Client: My target is a 2TM domain-containing protein from Pseudomonadota, possibly just one domain of it: MTDDAELRRLAVRRADMKLGFRTHLMAYAIVNAGLALINILTSPGDWWVQWPMFGWGLGLVAHGAVVYFDGEGVRDRMIEAELEKLRQKR

My starting minibinder is: GLHPHGGGGDDDEEEEKKLRRVIDLLISYLISAIGLIELLTFYLPVREEVKEEPSENSLKGHKALKIAVILSIIHHILQIIEIIKAIIDYLN

Where does it sit?

Consultant: Its second and third helices lie against a mostly helical, largely nonpolar site, running from the target's loop residue Trp48 past Trp51 and Pro52 to Leu58, Ala62 and Val66. All structures and binding changes here are computed predictions, not observations.

Client: In the first round, is serine 72 to methionine predicted to weaken binding?

Consultant: No, predicted binding is about unchanged. In the third helix, Ser72 only grazes the target's Leu58, while methionine rests against both Leu58 and Gly55. However, binder Leu39 loses its packing on target Leu58 and Ala62, which may cancel the gain. The starting sequence remains the working design.

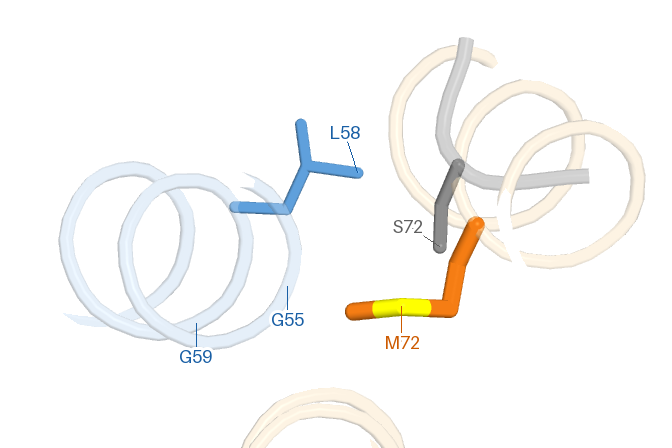
Serine 72 to methionine, with the old side chain gray, the new one orange, and target Gly55, Leu58 and Gly59 blue. These views use one predicted model apiece and draw its polar contacts as dashes; the text follows the consensus of the predictions, so the two can differ.

Client: Is serine 28 to lysine, with serine 58 to asparagine, an upgrade?

Consultant: No, it's a predicted downgrade. Ser28, in the second helix, sits against the target's Pro52, while Ser58, in the third, has no lasting target contact. The variant cannot be placed reliably. Crowding by the long lysine is plausible, but the edits aren't tested separately.

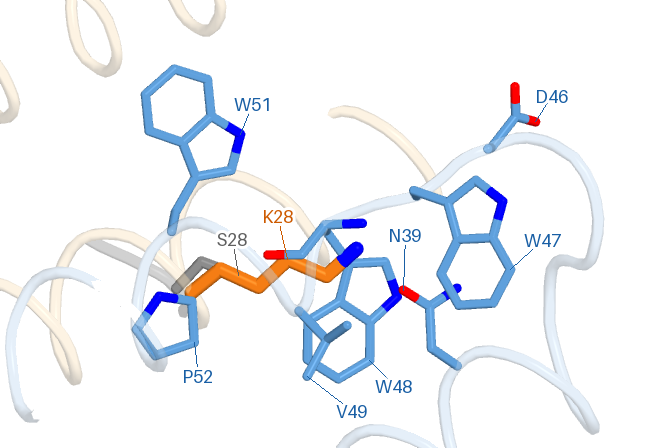
Serine 28 to lysine, overlaid on the earlier pose, near target Trp48, Trp51 and Pro52.

Client: What would you anticipate from arginine 21 to lysine plus histidine 75 to leucine?

Consultant: Essentially no change in predicted binding. Binder Arg21 and His75 hydrogen-bond to the target backbone at Trp47 and Trp51, respectively, and both bonds go. Lysine just brushes target Asp46, but leucine keeps the packing on target Trp51 and Phe54, which may be enough. Neither edit is kept.

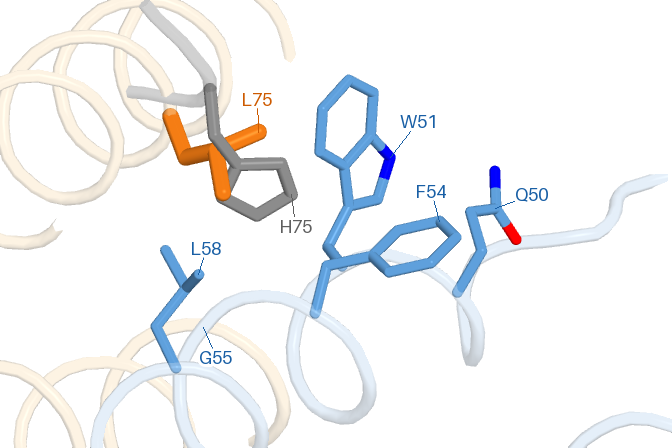
Histidine 75 to leucine, beside target Trp51, Phe54 and Gly55.

Client: How would you characterise leucine 39 to glutamate?

Consultant: Impaired binding is the prediction. From the second helix, Leu39 meets the target's Leu58 and Ala62. No dependable pose emerges with glutamate, probably because burying a charge against these nonpolar residues strips away its water and offers no partner in return.

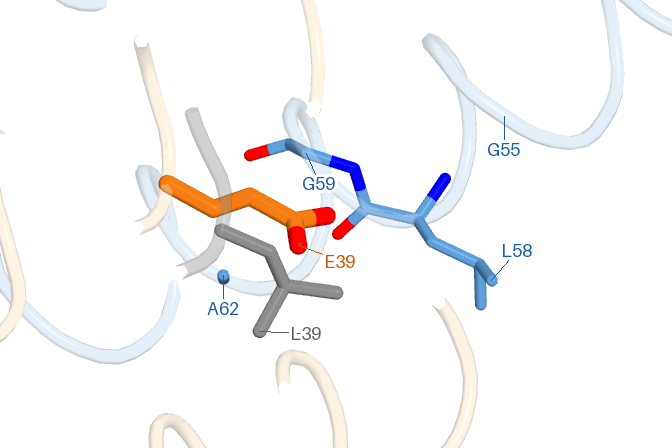
Leucine 39 to glutamate, facing target Leu58, Gly59 and Ala62.

Client: Is serine 28 to proline, with valine 46 to leucine, an upgrade or a downgrade?

Consultant: A downgrade, as modelled. Both lie in the second helix, Ser28 against target Pro52 and Val46 against target Val74. The new contacts are uncertain. Proline lacks the backbone hydrogen that a helix uses for bonding, so it may distort this one, though the leucine could share the blame.

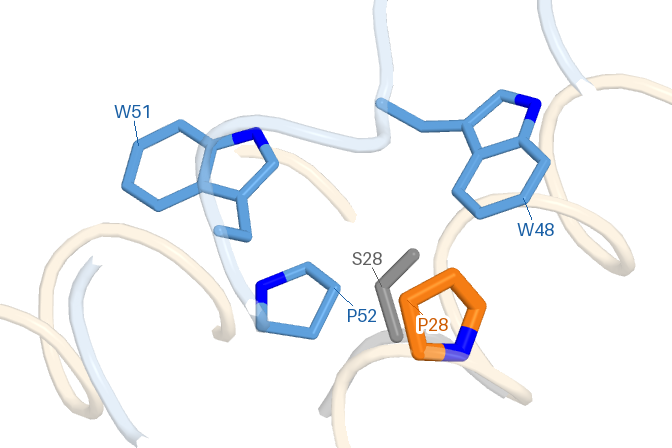
Serine 28 to proline, overlaid on the earlier pose, near target Trp48, Trp51 and Pro52.

Client: Is the isoleucine 31 to glutamate variant worse than the working design?

Consultant: Yes, it's predicted to bind worse. Ile31, on the second helix, lies against the rings of the target's Pro52 and Trp56. The glutamate variant has no trustworthy placement, suggesting that this patch needs a hydrophobic partner.

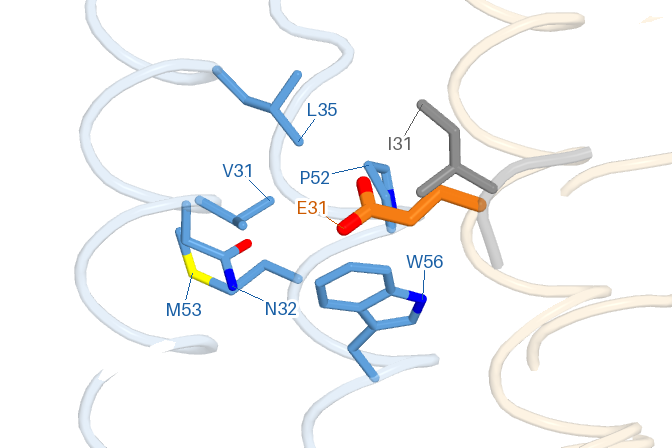
Isoleucine 31 to glutamate, overlaid on the earlier pose, near target Leu35, Pro52 and Trp56.

Client: Does leucine 39 to valine, with phenylalanine 42 to aspartate, make a weaker binder?

Consultant: No, computed binding is much the same. Valine only skims the target's Leu58, Gly59 and Ala62. Binder Phe42 covers target Ala62, His63 and Val66, whereas aspartate keeps the Val66 contact and hydrogen-bonds to the His63 backbone. Binder Leu65 and His75 also gain contacts, perhaps offsetting the lost packing. The working design stays.

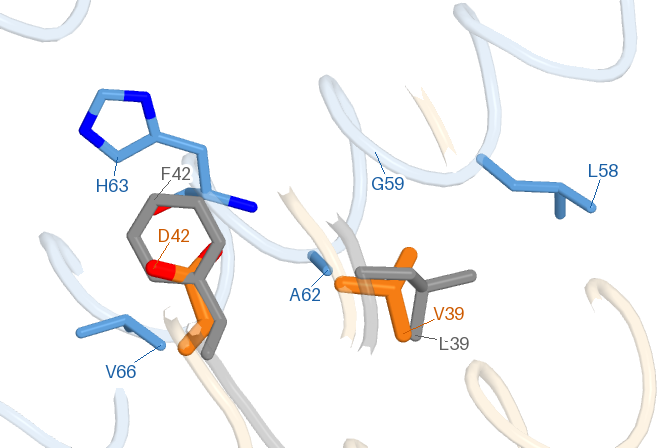
Leucine 39 to valine and phenylalanine 42 to aspartate, along target Leu58, Ala62, His63 and Val66.

Client: Is leucine 65 to tryptophan an upgrade over the working design?

Consultant: No, the prediction is a downgrade. Leu65 reaches from the third helix to the target's Ala62. With tryptophan, the complex has no convincing arrangement. Both side chains are hydrophobic, so the large ring's bulk is the likely problem.

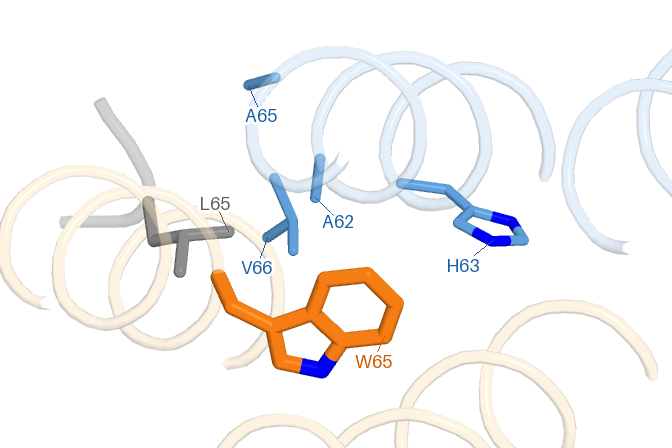
Leucine 65 to tryptophan, beside target Ala62, Ala65 and Val66.

Client: What should I expect from serine 28 to isoleucine?

Consultant: A decline in predicted binding. Serine fits against the target's Pro52, but isoleucine leaves the pose unresolved. This round isolates the position, and suggests there is too little room for a branched side chain, even a nonpolar one.

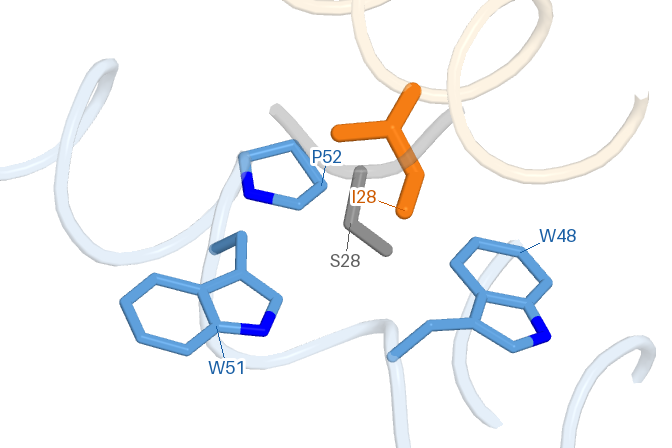
Serine 28 to isoleucine, near target Trp48, Trp51 and Pro52.

Client: Characterise the outcome of aspartate 24 to methionine.

Consultant: Improved binding, by prediction. In the second helix, Asp24 both hydrogen-bonds to and leans on the target's Trp48. Methionine gives up the bond but keeps the packing, and its flexible, nonpolar chain probably suits the ring better. Binder Arg21 also gains a salt bridge to target Asp46. This becomes the working design.

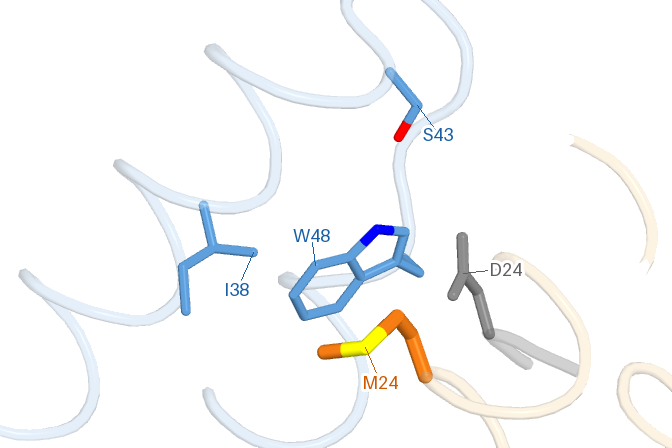
Aspartate 24 to methionine, with target Ile38, Ser43 and Trp48.

Client: Is leucine 39 to alanine an upgrade or a downgrade?

Consultant: A predicted upgrade. Leucine's packing on target Leu58 and Ala62 gives way to a light touch on Gly59 and Ala62. Elsewhere, binder Ser32, Lys60 and Leu65 gain contacts with target Gly55, Phe69 and Ala65, respectively, although binder Glu38 leaves target Gly59. A smaller side chain may let the helices settle better. Ala39 is carried forward.

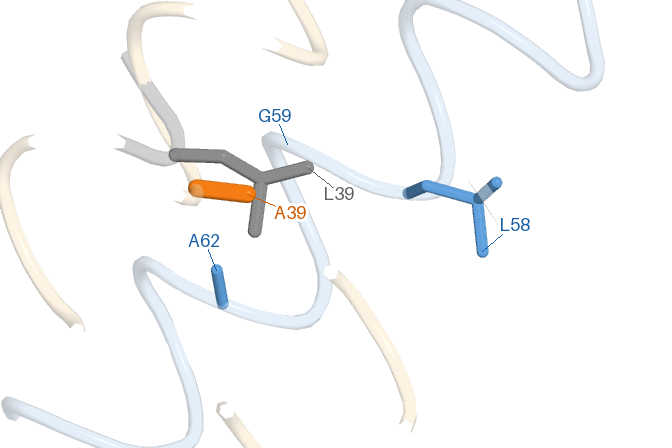
Leucine 39 to alanine, facing target Leu58, Gly59 and Ala62.

Client: Is the variant with serine 28 to phenylalanine and proline 45 to valine worse at binding?

Consultant: Yes, far worse in the prediction. These second-helix residues originally meet the target's Pro52 and Val74, and no credible pose remains after the edits. A bulky ring at position 28 fits the crowding explanation, but valine's share is unknown.

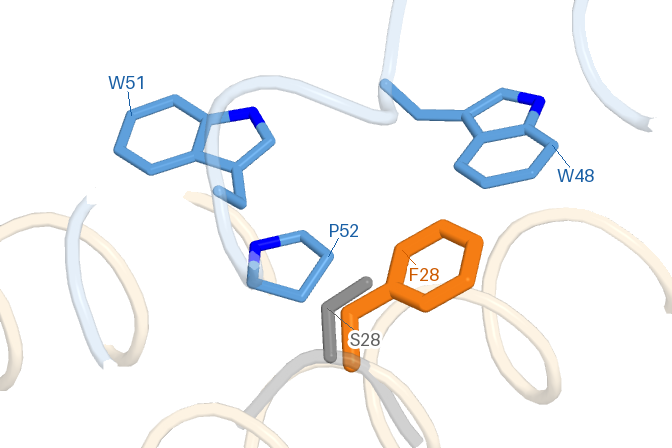
Serine 28 to phenylalanine, near target Trp48, Trp51 and Pro52.

Client: Does glycine 61 to alanine, with alanine 68 to isoleucine, weaken binding?

Consultant: No, it's predicted to strengthen it. In the third helix, Ala68 hardly reaches the target, whereas isoleucine nestles against its Leu58, Val61 and Ala62. Position 61 stays in faint contact with target Phe69 and now brushes Asp70. Fuller hydrophobic packing and alanine's preference for helices could both contribute. Both edits join the working design.

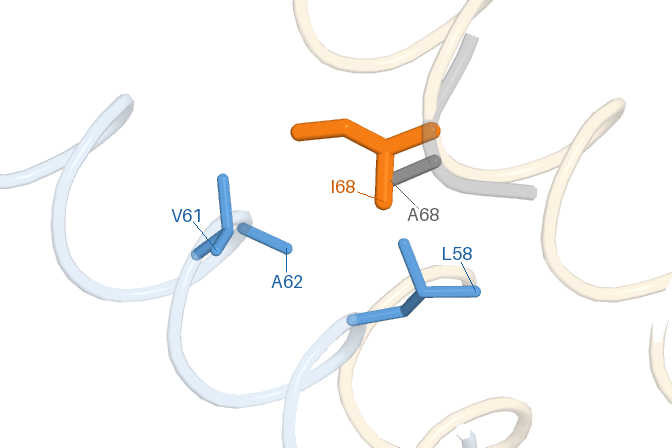
Alanine 68 to isoleucine, beside target Leu58, Val61 and Ala62.

Client: Is histidine 75 to isoleucine an upgrade?

Consultant: No, it's modelled as a sideways move. His75, in the third helix, lies against target Trp51, Phe54 and Gly55 and hydrogen-bonds to the backbone there. Isoleucine makes only glancing contacts, and binder Ser32 loses its bond to target Trp51. The contacts don't explain why this costs so little. His75 stays.

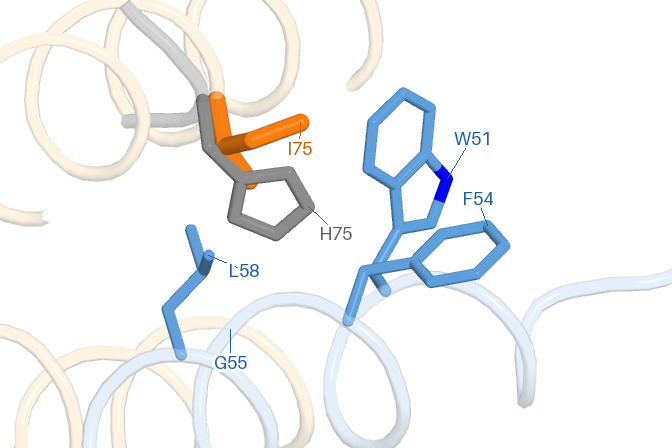
Histidine 75 to isoleucine, with target Trp51, Phe54, Gly55 and Leu58.

Client: What would you anticipate from threonine 41 to phenylalanine plus glutamate 52 to aspartate?

Consultant: Essentially no change in expected binding. On the second helix, phenylalanine turns a slight touch on target Met78 into packing, and Asp52 forms a salt bridge with target Arg77 where glutamate has no steady partner. These contacts may be too peripheral to matter, and neither edit is kept.

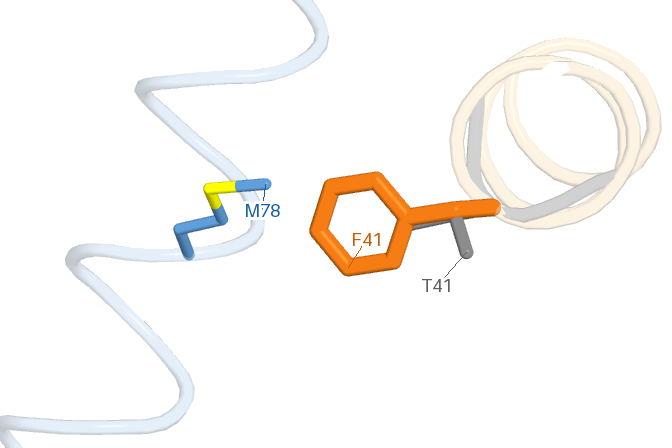
Threonine 41 to phenylalanine, beside target Met78.

Client: How would you describe the outcome of glutamate 82 to aspartate?

Consultant: Binding is about unchanged, as computed. Either acid rests on the target's Trp51 from the third helix, and aspartate adds a hydrogen bond to it. Such a bond may gain little when water can do the same job. Glu82 remains.

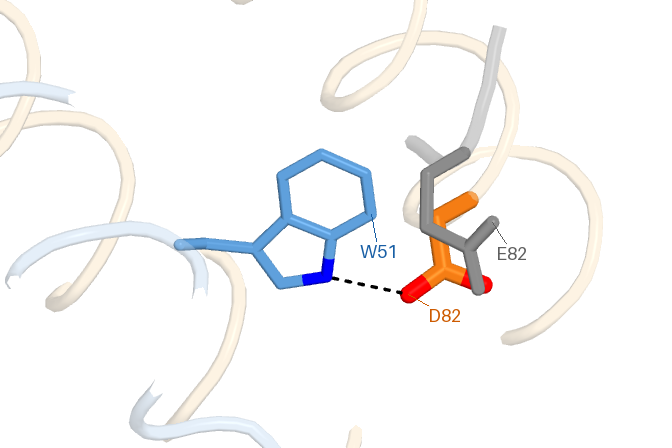
Glutamate 82 to aspartate, beside target Trp51.

Client: Is asparagine 57 to arginine, with alanine 64 to valine, an upgrade or a downgrade?

Consultant: An upgrade in predicted binding. The old third-helix residues scarcely reach the target's Phe69. Both new ones lie against it, and arginine also contacts target Glu72. A close approach of like charges, binder Glu49 and target Asp70, disappears too. Covering the ring and easing repulsion may both help, though neither edit can be credited alone. Both are carried forward.

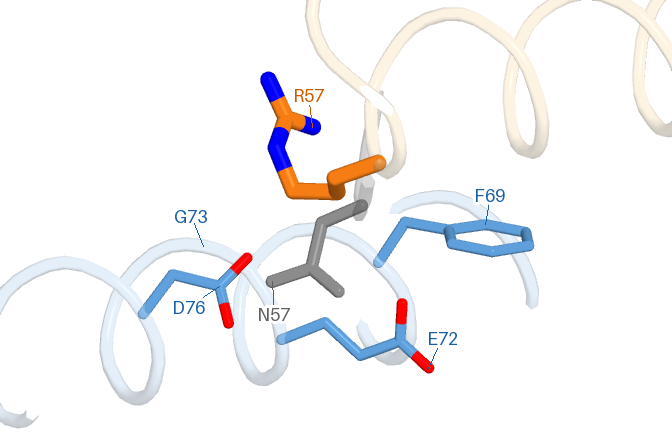
Asparagine 57 to arginine, near target Phe69, Glu72, Gly73 and Asp76.

Client: Is the glutamate 82 to leucine variant worse than the working design?

Consultant: No, they're predicted to be comparable. Leucine rests on target Trp51 just as glutamate does, so the charge seems dispensable. Binder Ile31 gains contact with target Leu35, while binder Arg21 loses a hydrogen bond and Leu25 its packing. The edit isn't kept.

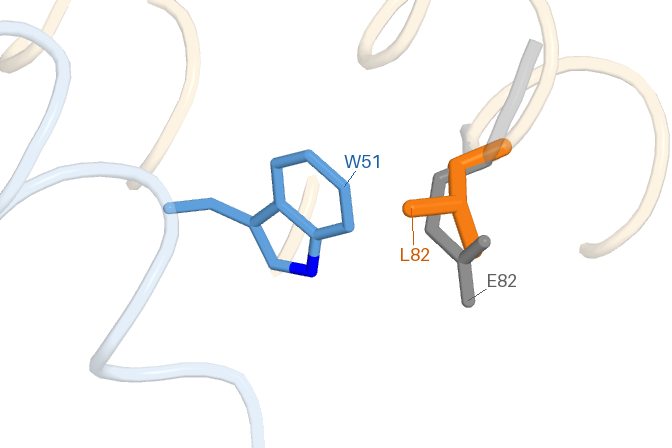
Glutamate 82 to leucine, beside target Trp51.

Client: Which design comes out best overall?

Consultant: The one carrying Met24, Ala39, Arg57, Ala61, Val64 and Ile68. It is predicted to bind far better than the start, with a confidently modelled interface: GLHPHGGGGDDDEEEEKKLRRVIMLLISYLISAIGLIEALTFYLPVREEVKEEPSERSLKAHKVLKIIVILSIIHHILQIIEIIKAIIDYLN

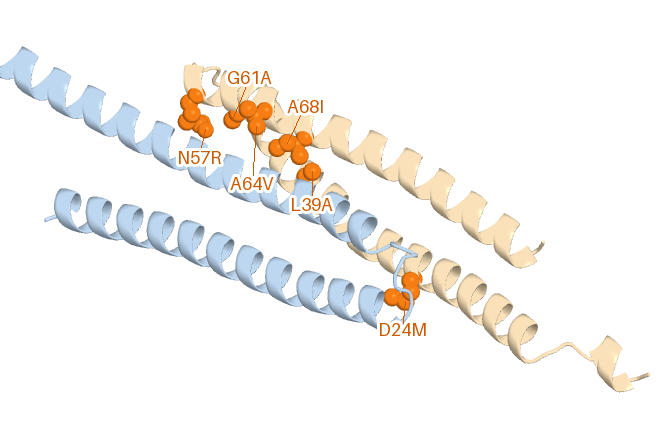
The whole final complex, with the target pale blue, the binder pale orange, and side chains that differ from the start as orange spheres.

Client: So what does this target want from a binder?

Consultant: The predictions favor nonpolar side chains sized to the space available. On the binder's second helix, that means Met24 against target Trp48 and Ile31 against target Pro52 and Trp56, with small residues where the fit seems tight: serine at 28 and alanine at 39. On the third, they favor Leu65 and Ile68 around target Ala62, and Arg57, Ala61 and Val64 together around target Phe69.

Binder His75, Leu78, Gln79 and Glu82 cover target Trp51, though positions 75 and 82 accept substitutes, and an extra hydrogen bond or salt bridge doesn't necessarily improve predicted binding. The predictions argue against glutamate at binder positions 31 and 39, tryptophan at 65, and larger side chains or probably proline at 28.